How does a binder grip a surface where greasy side chains lie among charged ones? The target is a bacterial HigA family addiction module antidote protein, and this site mixes leucines, valines and aromatic rings with glutamates and polar backbone groups. A binder must cover the oily parts while leaving the polar ones a partner or access to water.

Target sequence: MSRPPTHPGEYIEETLEELNMSARELSLVLGVPTNRITEIVRGRRGITADTALRIGRWLGTGPDVWMNLQKTWELRTAEQDHGADIERSVRPREVAEADSPVYGT

Starting nanobody: QVQLVESGGGLVQAGGSLRLSCAASGSISSALSVGWYRQAPGKQRELVAVILTTGTKLYADSVEGRSTISSDNAKNTVYLQLSSLKPEDTAVYYCNARYLDGESLATSHQYWGQGTQVTVSS

The two are predicted to dock like this:
């Protein structure tokens, strides 16, 4: 059985706890509505590029690690929820093109 | 004021390993984040690895599985172990530490080291 993938909001929640900081205080720091932060922390909202830029600037990490955490969570969640169905209903394209290269259009 | 001094860079063959060190003149355990960035010629500076104030470690995709960041808070030193090095890892590596500005949670400031060159030959 696969374990649930870690939502990026868990890392944000840990940071708030370490700093003894509320979601409301973080929302003021980032200039976003408080419910965006609370929904991310609770795992009900993903991290968008806008949020990644703001969090990345605040923490000094840049946005990319936050976008990558979100991407990983989305892929693992989809694999867990739909992976068997996808494997049954979608077949890989069979390709044997190593001996017949195509040049141009 | 915190001064950061990197060391451990150099020339290494592809597949090799290096350990970079960043010595800080002040506490790194109180930092909001400490980490390593790199910049190759003509490219934007990019994160390599960072330790958040929680102890959480985050890595760029390009080095995940090939790098380990750690700290020795008693020595105010942050380390980056790089392994399975590739020519595309060639860059100047910079240490960075970010701190909250005193009483305000809204503002912070950061310090950079001068950088240490890593060159990976094929």

Numbering runs sequentially along each chain and follows no antibody scheme. Every structure and every change in binding here is computed, not measured. Each variant is built on the baseline, the best design so far, and compared with it. All replacements are in the binder, mostly in its CDR loops.

Is the V50T, T54S, L58F, L105V variant going to bind the target worse?

Result: Yes, far worse by prediction, so the baseline stays. In CDR2, the binder's Val50 rests on target Thr61, Thr54 on target Glu14 and Thr15, and Leu58 on target Val65, Trp66 and Leu69. Its CDR3 Leu105 meets target Met21. The variant has no reliable placement. Added polarity at 50, a ring at 58 or the trimmed side chains could each spoil the fit.

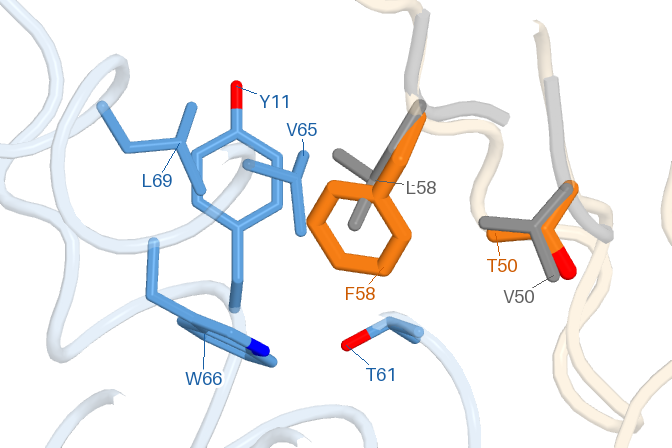
L58F and V50T near target Tyr11, Thr61, Val65, Trp66 and Leu69, with old side chains gray, new ones orange and target residues blue. In every panel, a dashed line is a polar contact in that particular model; the description keeps to bonds found in a majority of the models.

Would you keep the T56I variant or drop it?

Result: Drop it; predicted binding suffers. The binder's Thr56, in CDR2, lies against target Tyr11. Isoleucine gives up a hydroxyl for more hydrocarbon, which might seem to suit an aromatic neighbor, yet the model cannot place this variant with confidence. The contacts do not explain the loss.

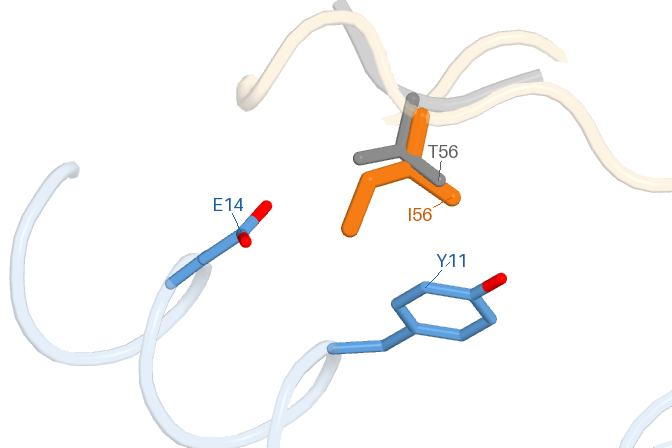
T56I beside target Tyr11 and Glu14.

Does binding survive T53S, L100I, L105D and S108V intact?

Result: No, it weakens sharply in the prediction, and the baseline stands. The binder's Thr53 sits against target Glu18, while in CDR3 Leu100 grazes target Leu19 and Trp58, and Ser108 brushes Trp58. No dependable complex emerges. Aspartate at 105 is one suspect, since it would offer a charge to the oily target Met21, near the like-charged Glu25, but its effect is not isolated.

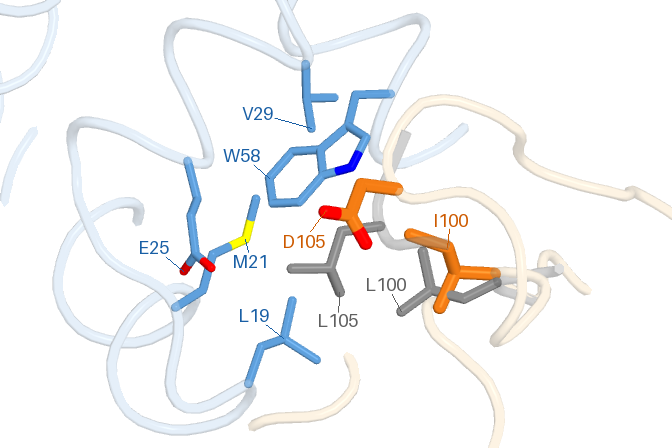
L105D and L100I overlaid on the baseline pose, with target Leu19, Met21, Glu25, Val29 and Trp58.

Is S33G with Y59M something I'd regret ordering, binding-wise?

Result: Probably; computed binding gets much worse, so neither is kept. The binder's Ser33, in CDR1, hydrogen-bonds to the backbone of target Leu59, whereas its Tyr59 only skims target Val65. The variant's position is uncertain. Glycine removes a hydroxyl and loosens the chain, though losing the tyrosine ring could also unsettle the nanobody.

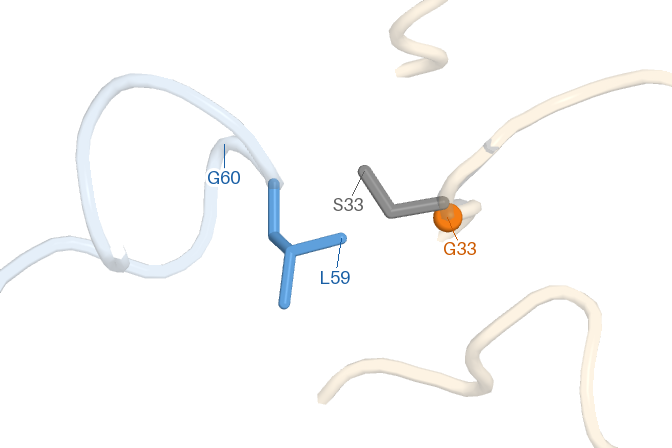
S33G overlaid on the baseline pose, by target Leu59 and Gly60.

Is the L32I, S33I, T56K, L105F variant going to bind worse?

Result: Yes, the prediction is much worse, and the baseline is unchanged. The binder's Leu32 and Ser33 both engage target Leu59, and isoleucines there alter the shape and remove the hydroxyl. Lysine brings a charge toward target Tyr11, and phenylalanine a ring toward target Met21. Without a trustworthy pose, the blame cannot be divided.

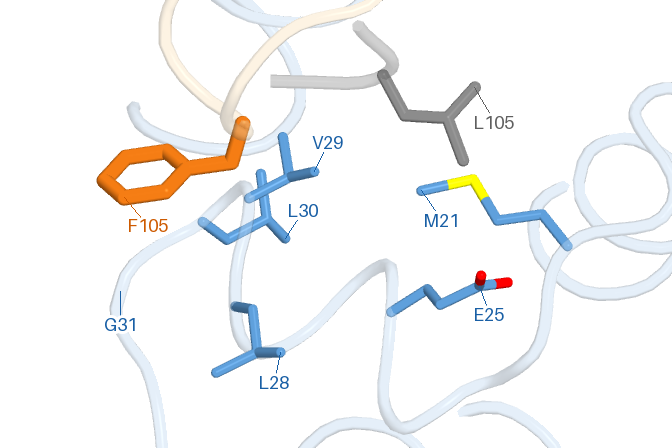
L105F overlaid on the baseline pose, near target Met21, Glu25, Leu28 and Val29.

Would you keep the variant with L105F alone or drop it?

Result: Keep it; predicted binding improves greatly, making this the baseline. The binder's Leu105 meets only target Met21. Phe105 keeps that contact, extends to target Glu25 and makes a backbone hydrogen bond with target Trp58. The broader ring probably covers this patch better and helps seat CDR3. The previous variant's loss therefore seems to come from its other replacements, or from the combination.

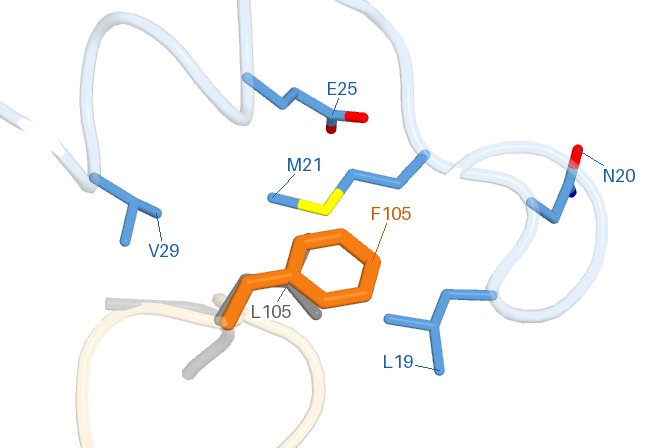
L105F among target Leu19, Asn20, Met21, Glu25 and Val29.

Does binding survive L52H and T54K intact?

Result: No, it is predicted to weaken severely, and both are discarded. In this baseline, the binder's Leu52 lightly touches target Thr61 and Trp66, and Thr54 nestles against target Glu14, Thr15 and Glu18. The variant finds no convincing position. Lysine looks attractive near glutamates, but it may not fit where threonine does, or histidine may be too polar beside the tryptophan.

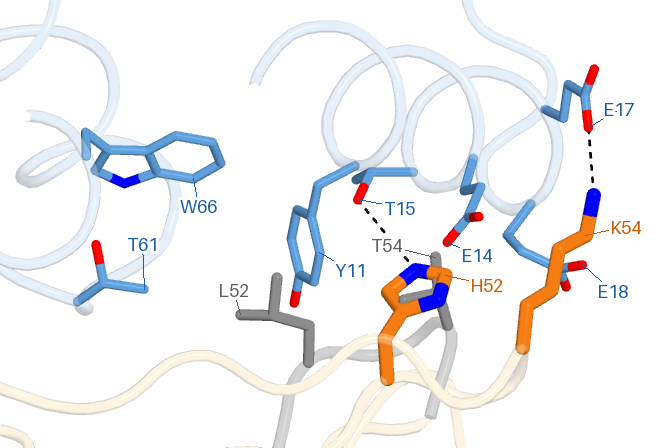
L52H and T54K with target Glu14, Thr15, Glu18, Thr61 and Trp66.

Is the set L32V, G55K, T56I and K57P something I'd regret ordering?

Result: No, it improves predicted binding and becomes the baseline. The binder's Val32 retains leucine's contact with target Leu59 and adds target Leu19. Where Gly55 has no steady partner, Lys55 lies against target Glu18 and forms a salt bridge with it. Ile56 trades threonine's hydrogen bond to target Glu14 for packing across Tyr11, Glu14 and Thr15. Pro57 just grazes target Tyr11, which the old lysine does not steadily reach.

Elsewhere, the binder's Thr54 loses its contacts, Leu58 gains target Tyr11, and Arg98 hydrogen-bonds to the backbone of target Leu59. CDR2 seems to settle differently against the helix, perhaps explaining why T56I is accepted here despite faring worse alone. No single replacement can claim the gain.

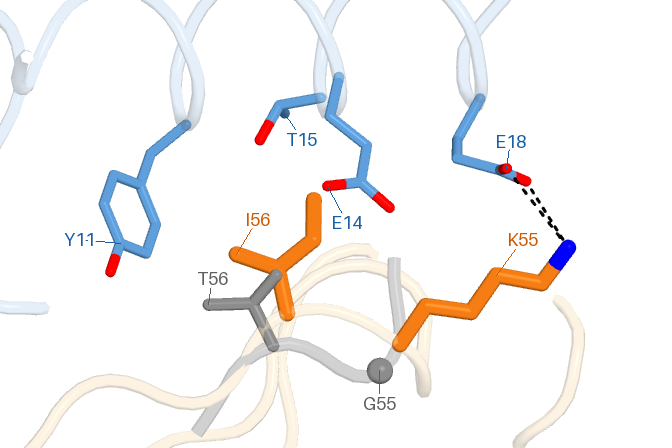
T56I and G55K along target Tyr11, Glu14, Thr15 and Glu18.

Is the V32W, S33M, L52H, R98T variant going to bind worse?

Result: Yes, by a wide predicted margin, so it is set aside. All of these binder positions converge on target Leu59: Val32 and Leu52 press on it, Ser33 touches it lightly, and Arg98 in CDR3 bonds to its backbone. The model settles on no clear arrangement. Tryptophan and methionine may crowd the spot, histidine adds polarity, and threonine probably lacks arginine's reach.

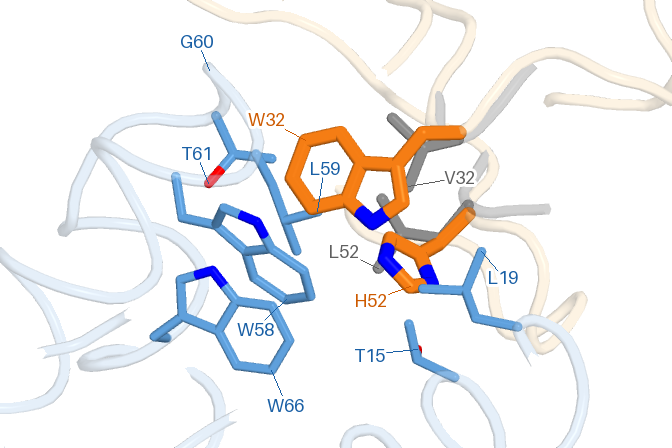
V32W and L52H overlaid on the baseline pose, around target Leu19, Trp58, Leu59 and Trp66.

Would you keep the A106R, T107P variant or drop it?

Result: Keep it; modelled binding improves, and it takes over as the baseline. In CDR3, the binder's Ala106 only brushes target Val29, and Thr107 has no steady contact. Arg106 now leans on Val29 and hydrogen-bonds to the backbone of target Leu28, while Pro107 rests against target Trp58. Arginine offers both a hydrocarbon stem and hydrogen-bond donors, and proline may suit the aromatic ring while stiffening the loop. The pair gains even though the binder's Arg98 loses its bond to target Leu59.

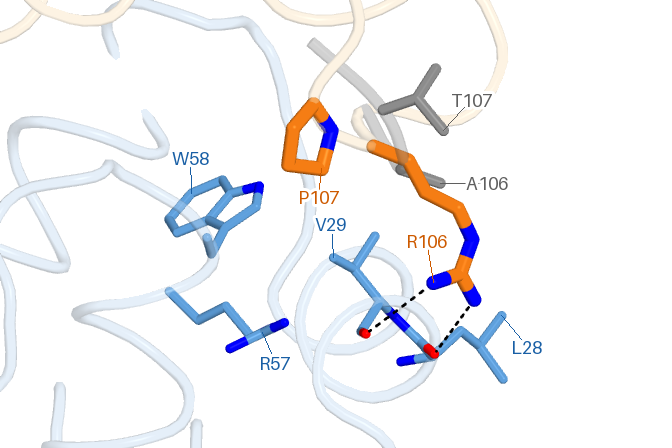
A106R and T107P beside target Leu28, Val29, Arg57 and Trp58.

Does binding survive L52N and Y59T intact?

Result: No, computed binding falls steeply, and the baseline holds. The binder's Leu52 lies against target Leu59 and Trp66, while its Tyr59 scarcely meets target Val65. The variant cannot be placed reliably. An amide is probably a poor substitute for leucine in that greasy spot, although the tyrosine may matter too.

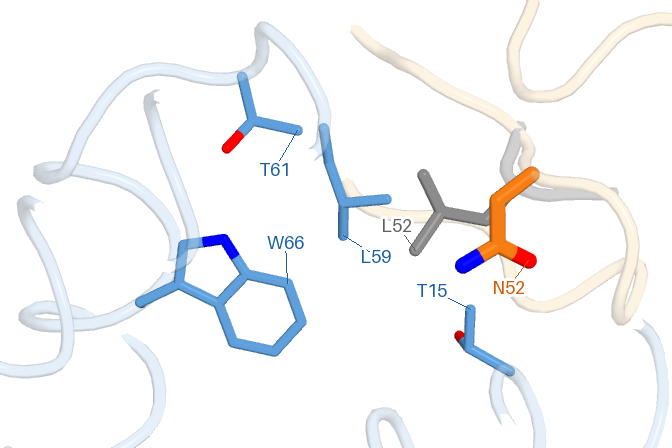
L52N overlaid on the baseline pose, with target Thr15, Leu59, Thr61 and Trp66.

Would I regret ordering S33P, L52E, K55R and P107T together?

Result: Probably; expected binding gets far worse, so none carries forward. The binder's Ser33 bonds to the backbone of target Leu59, and proline cannot donate a hydrogen bond. Glutamate would put a charge against target Leu59 and Trp66, and threonine removes the proline resting on target Trp58. Arginine could in principle still pair with target Glu18, but there is no credible pose to check.

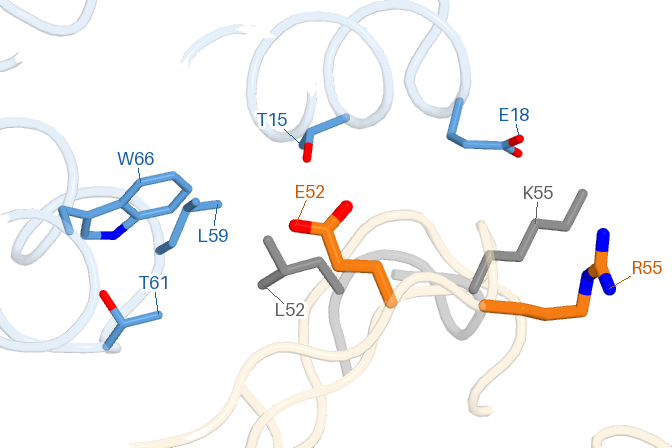
L52E and K55R overlaid on the baseline pose, near target Glu18, Leu59, Thr61 and Trp66.

Is the L52T, K55D, L100W, F105M variant going to bind worse?

Result: Yes, predicted binding drops heavily, leaving the baseline in place. The variant's placement is unresolved, and each replacement offers a possible cause. Threonine shortens the binder's reach toward target Leu59 and Trp66, and aspartate should repel target Glu18. Tryptophan may overfill the space by target Leu19 and Trp58, while methionine gives up the ring covering target Met21 and Glu25.

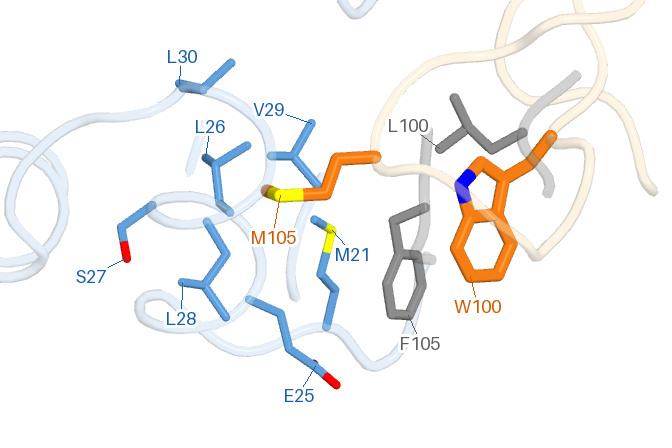
F105M and L100W overlaid on the baseline pose, with target Met21, Glu25, Leu28 and Val29.

Would you keep the I56V, L58V variant or drop it?

Result: Drop it; binding suffers badly in the prediction. The binder's Ile56 spans target Tyr11, Glu14 and Thr15, and Leu58 joins Tyr11 to target Val65 and Trp66. With valines, no well-defined complex appears. Both replacements stay hydrophobic but lose a carbon, suggesting that reach and shape matter in at least one position.

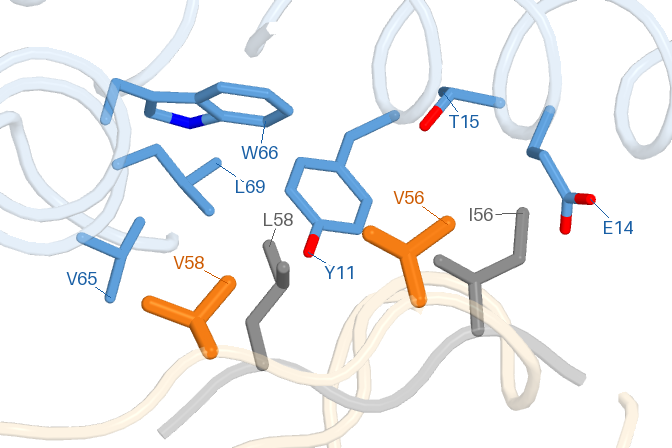
L58V and I56V facing target Tyr11, Glu14, Thr15, Val65 and Trp66.

Does binding survive R98K and R106K intact?

Result: No, it weakens greatly in the model, and the arginines stay. The binder's Arg98 now rests on target Gly60, and Arg106 engages target Leu28 and Val29. The lysine variant has no secure pose. Since charge is preserved, arginine's length or its flat, hydrogen-bonding tip probably matters at one or both positions.

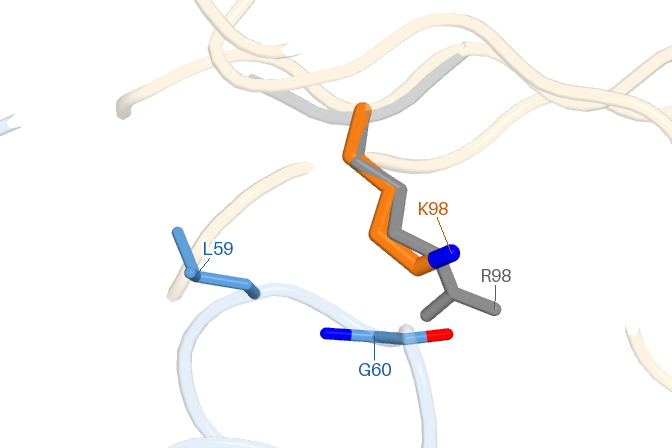
R98K overlaid on the baseline pose, next to target Leu59 and Gly60.

Is L100K something I'd regret ordering, binding-wise?

Result: Probably; predicted binding gets far worse, and leucine is retained. In this baseline, the binder's Leu100 fits snugly against target Leu19 and Trp58. With lysine, the model no longer locates the binder confidently. This replacement stands alone, so the loss belongs to it, likely because burying a charge among those hydrophobic side chains is costly.

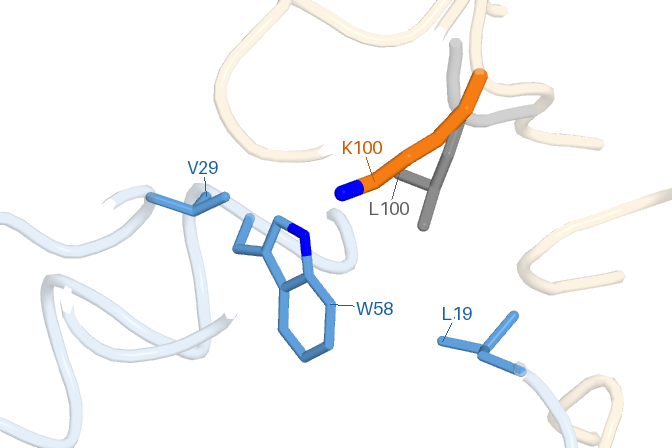
L100K overlaid on the baseline pose, with target Leu19, Val29 and Trp58.

The best design overall carries L32V, G55K, T56I, K57P, L105F, A106R and T107P. It is predicted to bind far better than the starting nanobody, with a confidently modelled interface.

Final sequence: QVQLVESGGGLVQAGGSLRLSCAASGSISSAVSVGWYRQAPGKQRELVAVILTTKIPLYADSVEGRSTISSDNAKNTVYLQLSSLKPEDTAVYYCNARYLDGESFRPSHQYWGQGTQVTVSS

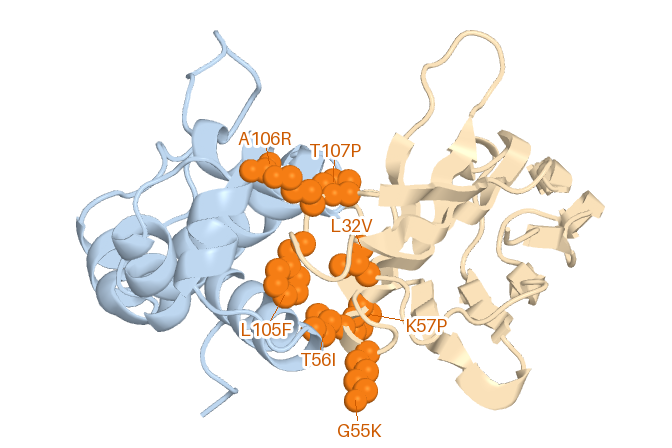
The whole final complex, with the target pale blue, the binder pale orange and side chains that differ from the start as orange spheres.

What does this target want from a binder? The predictions favor fitted hydrophobic side chains: the binder's Val32, Leu52 and Leu100 around target Leu19, Trp58, Leu59 and Trp66, and its Ile56 and Leu58 at target Tyr11, with Ile56 supported only alongside its companion replacements. The clearest gain is an aromatic ring at binder position 105, over target Met21 and Glu25, and Pro107 adds cover on target Trp58.

Polar groups are favored where they have partners: the binder's Lys55 with target Glu18, and its Ser33 and Arg106 with the target backbone. Arg98 stays against target Gly60. The framework contributes too, with Tyr37 bonding to the Gly60 backbone, Leu47 resting on target Thr61 and Val65, and Asp61 pairing with target Asn68 and Lys71, though these positions go untested.

The predictions argue most directly against lysine at binder position 100. On the weaker evidence of grouped replacements, they also discourage polar residues at 52, replacing Ser33, shortening 56 and 58 together, and exchanging both Arg98 and Arg106 for lysine.